A serine on one helix of the target, a winged helix domain-containing protein from Candidatus Hamiltonella defensa, offers a small polar foothold between a proline and a leucine on the same helical face. An 86-residue helical minibinder is modelled against this site. All structures and outcomes here are computed, and none comes from a binding experiment.

The target sequence is: MIRKWTESLSDENHKGIEYAPSPDLLLREDPTEILPQDITAVQEMMSQFLVQNREHLATWFAQEMSQTAYELPKAPEAEVYAPSQVQTLLQQGHPLHRLMGLRMLHIGNRYFVNGEPLDSDHADAWNILARHRMIDGQMLIKFINDPDFISELTLLMNQGYWYFSSVKKD

The starting binder is: SRAEEEYRLRRLAIKLRTFERIARENRGKPRVQRIIVLNFAFHADHGSPGQRALIERELARLRRVLGIDTARYLRAYRALRARARR

The serine is the target's Ser151, and it initially hydrogen bonds to Asn39 and His43 on the binder's second helix. That helix also rests on the target's Val80 and Pro147, while the first helix reaches the target's Asp119, Asp121 and Asp148. Each step makes substitutions in the binder and is judged against the template, the best design up to that point.

With leucine in place of Ile35, predicted affinity falls sharply. The isoleucine packs against the target's Val80 and Asn158, whereas the variant has no reliable docked arrangement. Since the two side chains are isomers, shape probably matters here, with branching near the backbone suiting the space better. The starting design remains the template.

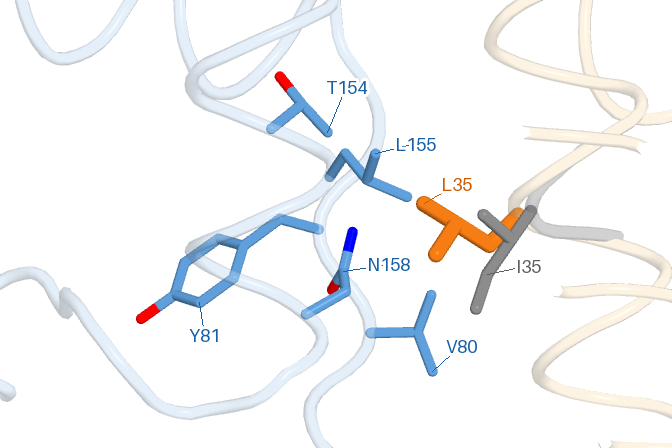
Leucine in place of Ile35 near the target's Val80 and Asn158, with the old side chain gray, the new one orange and target residues blue. Only one of the repeated predictions is pictured each time, with dashes for its possible hydrogen bonds; the text follows the consensus of the predictions, so the two can differ.

Tyrosine in place of Phe19, with glutamate in place of Arg31, gives a poorer predicted binder, which is set aside. Phe19 lies against the target's Leu155, and Arg31 hydrogen bonds to the target backbone at Pro76, Glu77, Glu79 and Asn158. The variant cannot be placed with confidence. Glutamate cannot donate such bonds and brings negative charge to an acidic loop, a plausible cost, although the tyrosine may contribute.

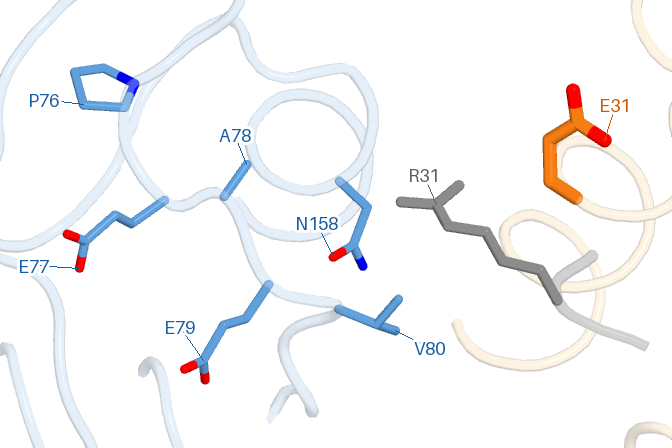
Glutamate in place of Arg31, with the target's Pro76 to Val80 and Asn158.

On the fourth helix, phenylalanine in place of Leu80 and leucine in place of Ala84 are expected to hurt binding badly. The original leucine meets the target's terminal Asp170, and the alanine grazes the target's Thr88. Both replacements are bulkier and may crowd this edge of the interface, but no dependable complex emerges to show it. Neither is kept.

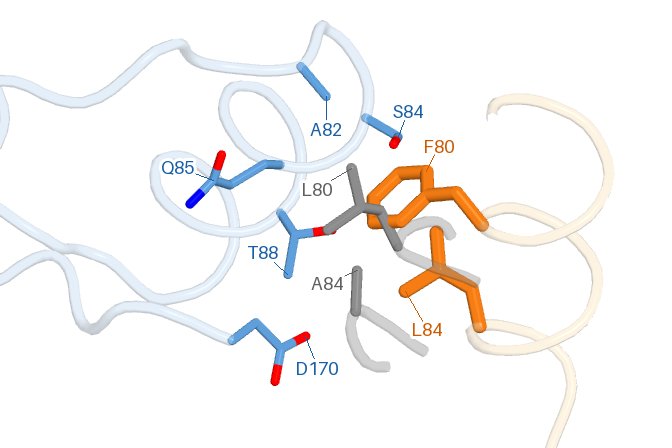
Phenylalanine in place of Leu80 and leucine in place of Ala84, near the target's Ser84, Gln85, Thr88 and Asp170.

The modelled interaction also gets much weaker with lysine in place of Arg31, leucine in place of Arg34 and methionine in place of Phe42. Lysine retains the charge of Arg31 but has less capacity for hydrogen bonding, and leucine cannot reproduce the bond from Arg34 to the target's Asp170 backbone. Methionine lacks the flat ring that covers the target's Pro83, Pro147 and Ile150. Any of these could explain the uncertain docking, and the template stands.

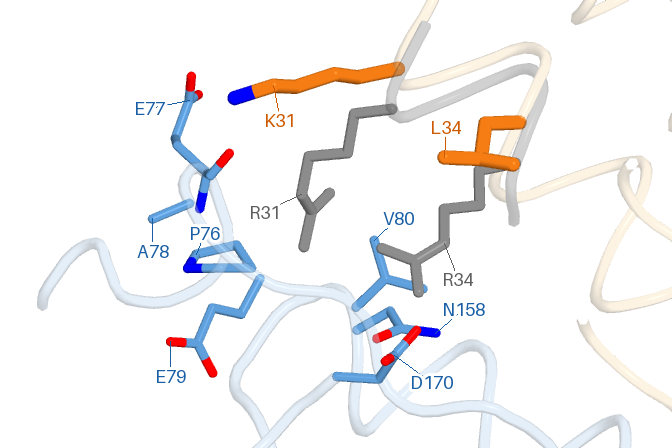
Lysine in place of Arg31 and leucine in place of Arg34, overlaid on the template's pose near the target's Glu77, Val80, Asn158 and Asp170.

Arginine in place of Leu38 and isoleucine in place of Asn39 are predicted to diminish binding. Leu38 sits on the target's Ala82, where a long charged chain may fit awkwardly, and an isoleucine side chain cannot inherit the hydrogen bond to the target's Ser151. The variant finds no convincing position and is dropped.

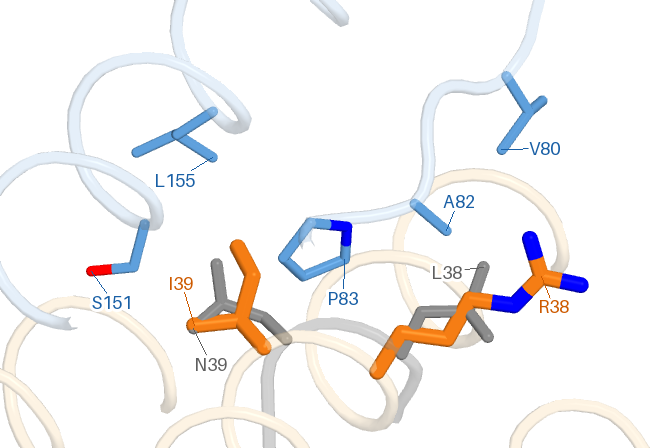
Arginine in place of Leu38 and isoleucine in place of Asn39, beside the target's Ala82 and Ser151.

Valine in place of Leu38, together with isoleucine in place of Phe42, makes a far poorer predicted binder, again without a trustworthy pose. Both positions stay hydrophobic but lose reach, toward the target's Ala82 and its Pro83 and Pro147 respectively. This suggests that hydrophobicity alone is insufficient, and the pair is discarded.

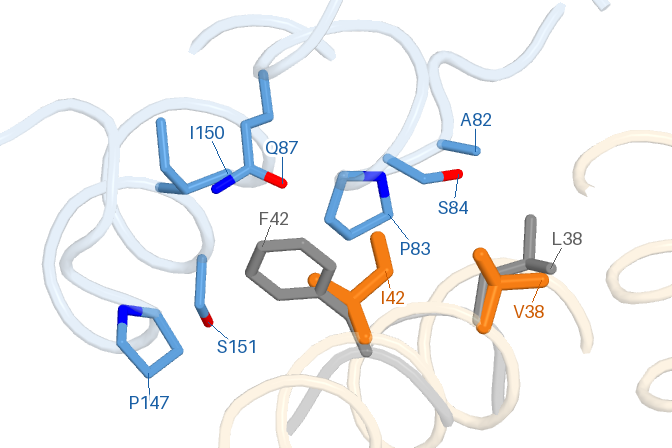
Valine in place of Leu38 and isoleucine in place of Phe42, overlaid on the template's pose near the target's Ala82, Pro83 and Pro147.

When the binder carries threonine in place of Arg11, aspartate in place of Asn39 and glycine in place of Phe42, predicted affinity falls steeply. Threonine cannot form Arg11's salt bridges with the target's Asp119 and Asp121, and glycine removes the aromatic ring and may loosen the helix. Aspartate could still accept a bond from the target's Ser151, but the unresolved docking leaves that untested. The template is unchanged.

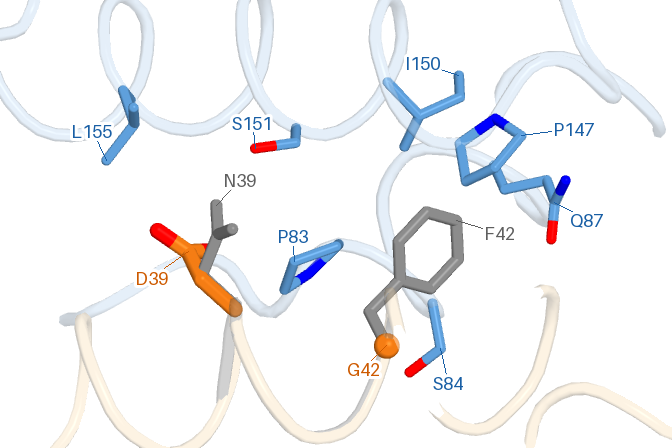
Aspartate in place of Asn39 and glycine in place of Phe42, overlaid on the template's pose near the target's Pro83, Pro147 and Ser151.

With asparagine in place of Leu38 and asparagine in place of His46, the modelled interaction gets stronger. Where leucine packed on the target's Ala82, Asn38 skims the stretch from Val80 to Pro83, and Asn46 maintains the contact with the target's Pro147. The binder's Tyr77 now settles on Ala82, so the smaller residues may allow the fourth helix to approach. Credit cannot be divided between them, and both enter the template.

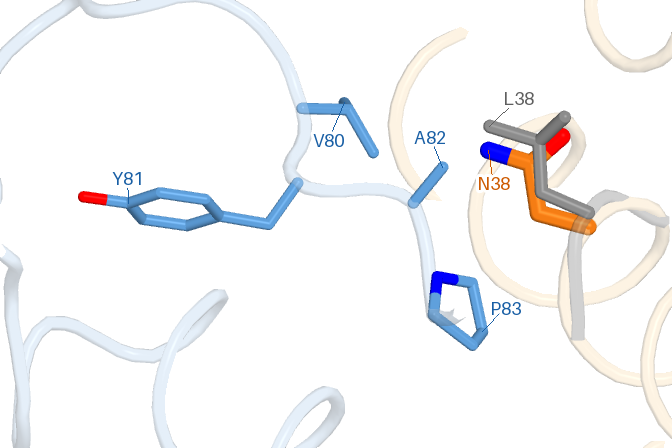
Asparagine in place of Leu38, facing the target's Val80 to Pro83.

Leucine in place of Arg11, glycine in place of Asn38 and methionine in place of His43 are predicted to diminish binding greatly. The set removes the charge facing the target's Asp119 and Asp121, the light contact around its Ala82, and the histidine bonded to its Ser151. No reliable complex remains from which to single out a cause, and none is retained.

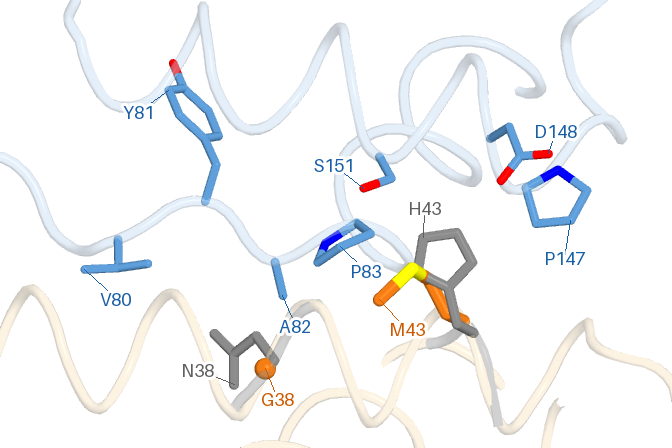
Glycine in place of Asn38 and methionine in place of His43, overlaid on the template's pose near the target's Ala82, Asp148 and Ser151.

Isoleucine in place of Arg27 is expected to help. Neither side chain at this binder loop position touches the target consistently, so contacts do not explain the gain. The isoleucine is carried forward.

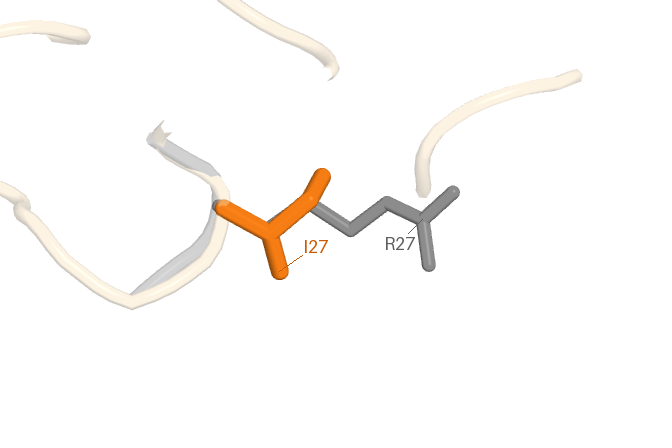
Isoleucine in place of Arg27, with no target residue close enough to be drawn.

Predicted affinity rises with leucine in place of Phe19, glutamate in place of Gln33 and aspartate in place of Asn39. Leu19 only brushes the target's Leu155, and position 33 stays clear of the interface. Asp39 preserves the hydrogen bond to the target's Ser151, which the binder's Lys15 now joins after leaving the target's Asp148. Phe42 meanwhile slips off the target's Ser84 and Gln87. The new carboxylate may help position the lysine, though its effect is not isolated. All three substitutions join the template.

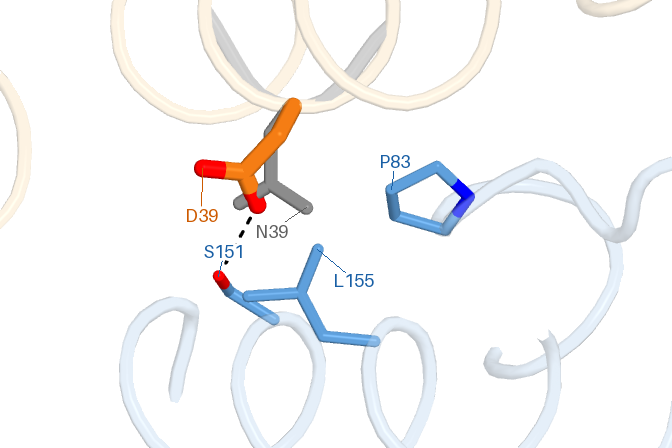
Aspartate in place of Asn39, with the target's Pro83, Ser151 and Leu155.

Lysine in place of Arg81 leaves predicted affinity about level. Packing on the target's Ser84 thins to a glancing contact, while Phe42 regains that serine and Arg31 bonds to the target backbone at Glu77 and Glu79. These shifts may offset one another, and the template keeps its arginine.

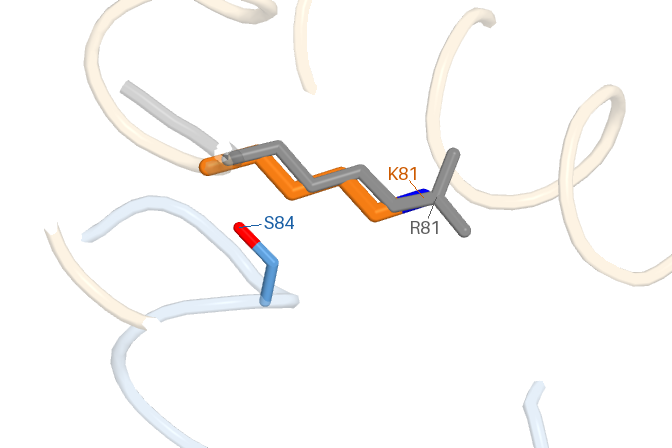
Lysine in place of Arg81, beside the target's Ser84.

Methionine in place of Arg34, with tyrosine in place of Asn38, makes little difference to the modelled interaction. Methionine lies on the target's Val80 as the arginine now does, suggesting that a long flexible chain serves with or without charge. Tyr38 packs on the target's Val80 and Ala82, and Arg31 gains a bond to the target's Ala78 backbone. Position 38 can thus accommodate a large ring in this setting, but the pair is not adopted.

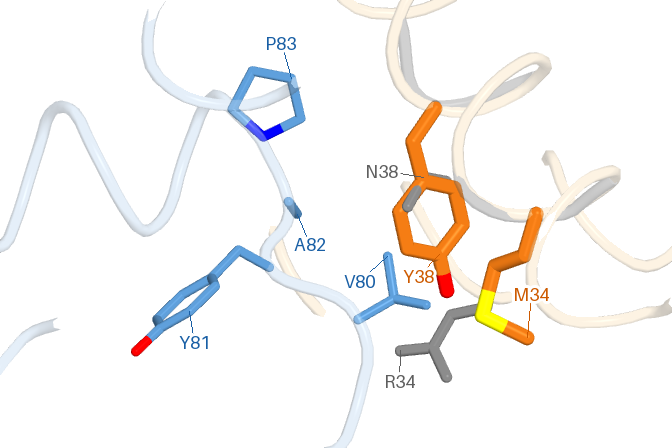
Methionine in place of Arg34 and tyrosine in place of Asn38, along the target's Val80 to Pro83.

Lysine in place of Tyr77 yields a much poorer predicted binder. The ring rests on the target's Ala82 and Ser84, whereas lysine scarcely reaches Ser84. The binder's Tyr7 also stops packing on the target's Asp121, and added contacts from Phe42 and His43 do not compensate. A broad surface appears to suit these small target residues, and the tyrosine stays.

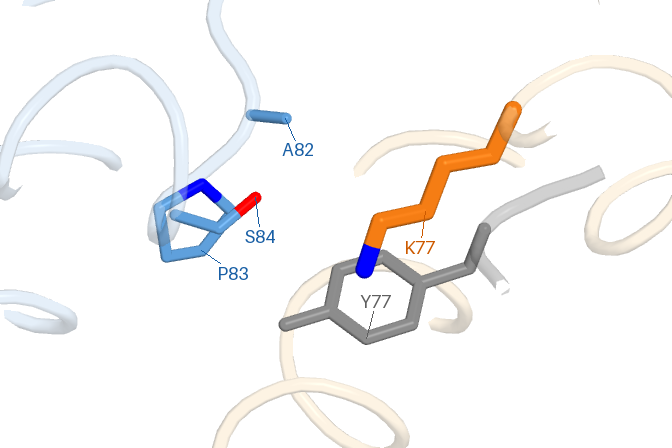
Lysine in place of Tyr77, near the target's Ala82, Pro83 and Ser84.

For asparagine in place of Asp39 and phenylalanine in place of Leu80, the modelled interaction gets far weaker. Asn39 still bonds to the target's Ser151 and adds packing on Pro83, but Lys15 returns to the target's Asp148. Phe80 presses on the target's Ser84 and Gln85, where leucine made only faint contact nearby, while Arg34 and Tyr77 lose the target's Val80 and Ala82 respectively. Crowding by the ring would fit its earlier trial, though the lost charge may also matter. The template is retained.

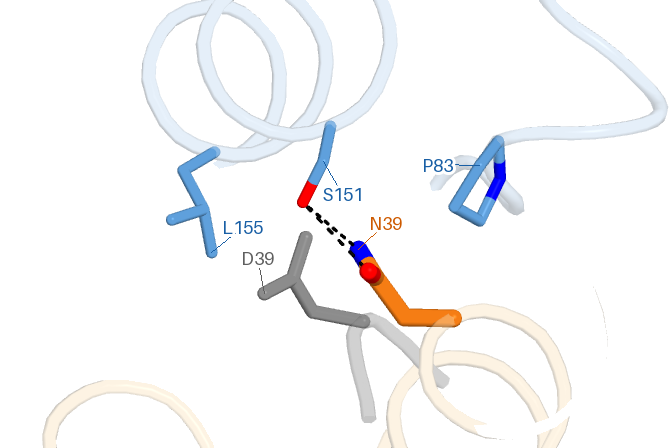
Asparagine in place of Asp39, with the target's Pro83, Ser151 and Leu155.

Phenylalanine in place of Lys15 and alanine in place of Arg34 are expected to hurt severely. The ring cannot supply lysine's hydrogen bond to the target's Ser151, and alanine is probably too short to cover the target's Val80. The variant's placement is uncertain, and it is not pursued.

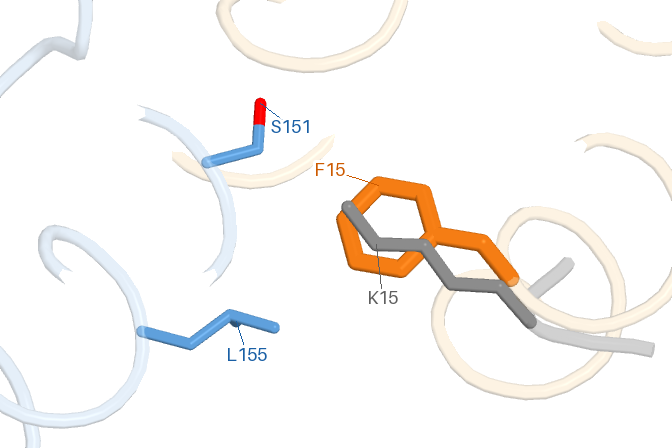
Phenylalanine in place of Lys15, near the target's Ser151 and Leu155.

Glutamine in place of Arg11, leucine in place of Arg34 and methionine in place of Asp39 are predicted to diminish binding markedly. Leu34 still covers the target's Val80, and Met39 packs on its Pro83, Ser151, Thr154 and Leu155. However, the salt bridges at position 11 vanish, Tyr7 leaves the target's Asp121, and neither position 39 nor Lys15 bonds to Ser151. The added packing seems unable to replace these polar contacts, and the template stands.

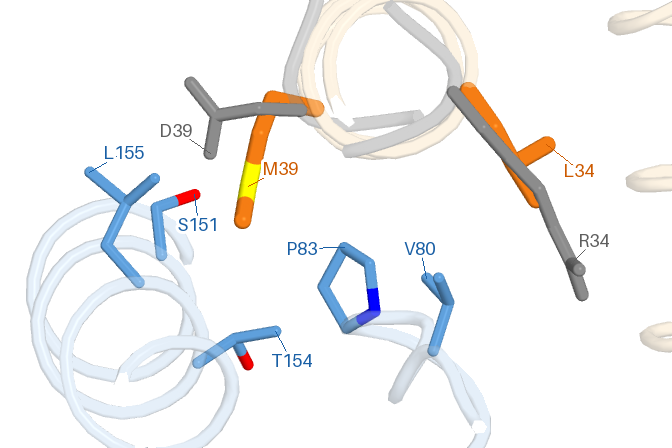
Leucine in place of Arg34 and methionine in place of Asp39, near the target's Val80, Pro83, Ser151 and Leu155.

The best design overall therefore carries Leu19, Ile27, Glu33, Asn38, Asp39 and Asn46. It is a far better predicted binder than the starting design, with a confidently modelled interface.

Its sequence is: SRAEEEYRLRRLAIKLRTLERIARENIGKPRVERIIVNDFAFHADNGSPGQRALIERELARLRRVLGIDTARYLRAYRALRARARR

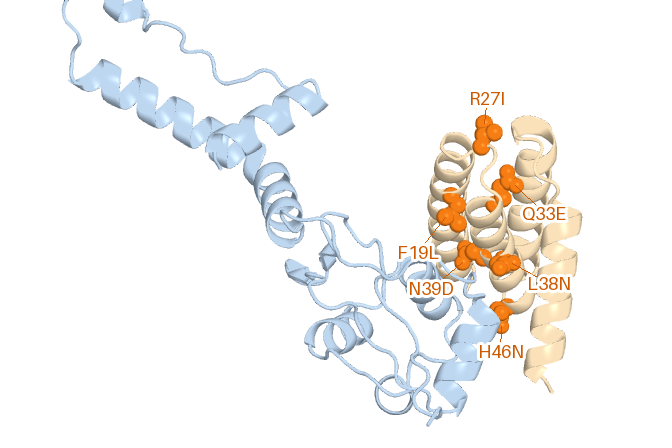
The final complex, with the target pale blue, the binder pale orange and side chains that differ from the start as orange spheres.

The predictions favor a binder that surrounds the target's Ser151 with hydrogen bonding partners, here Lys15, Asp39 and His43, and meets its Asp119 and Asp121 with Arg11, supported by Tyr7. They favor Arg31 beside the target's acidic loop, a long chain at position 34 over Val80, and isoleucine at 35 against Val80 and Asn158. Aromatic rings appear suited to position 42, over the target's Pro83, Pro147 and Ile150, and to position 77, over its Ala82 and Ser84. Asparagine serves at 38 and 46, while 81 accepts lysine or arginine. The clearest substitutions to avoid, each tested alone, are leucine at 35 and lysine at 77. On the less direct evidence of combined changes, the predictions also disfavor removing the charge at 11, placing hydrophobic residues at 15, 39 or 43, replacing the arginine at 31 or the ring at 42, and enlarging position 80 to phenylalanine.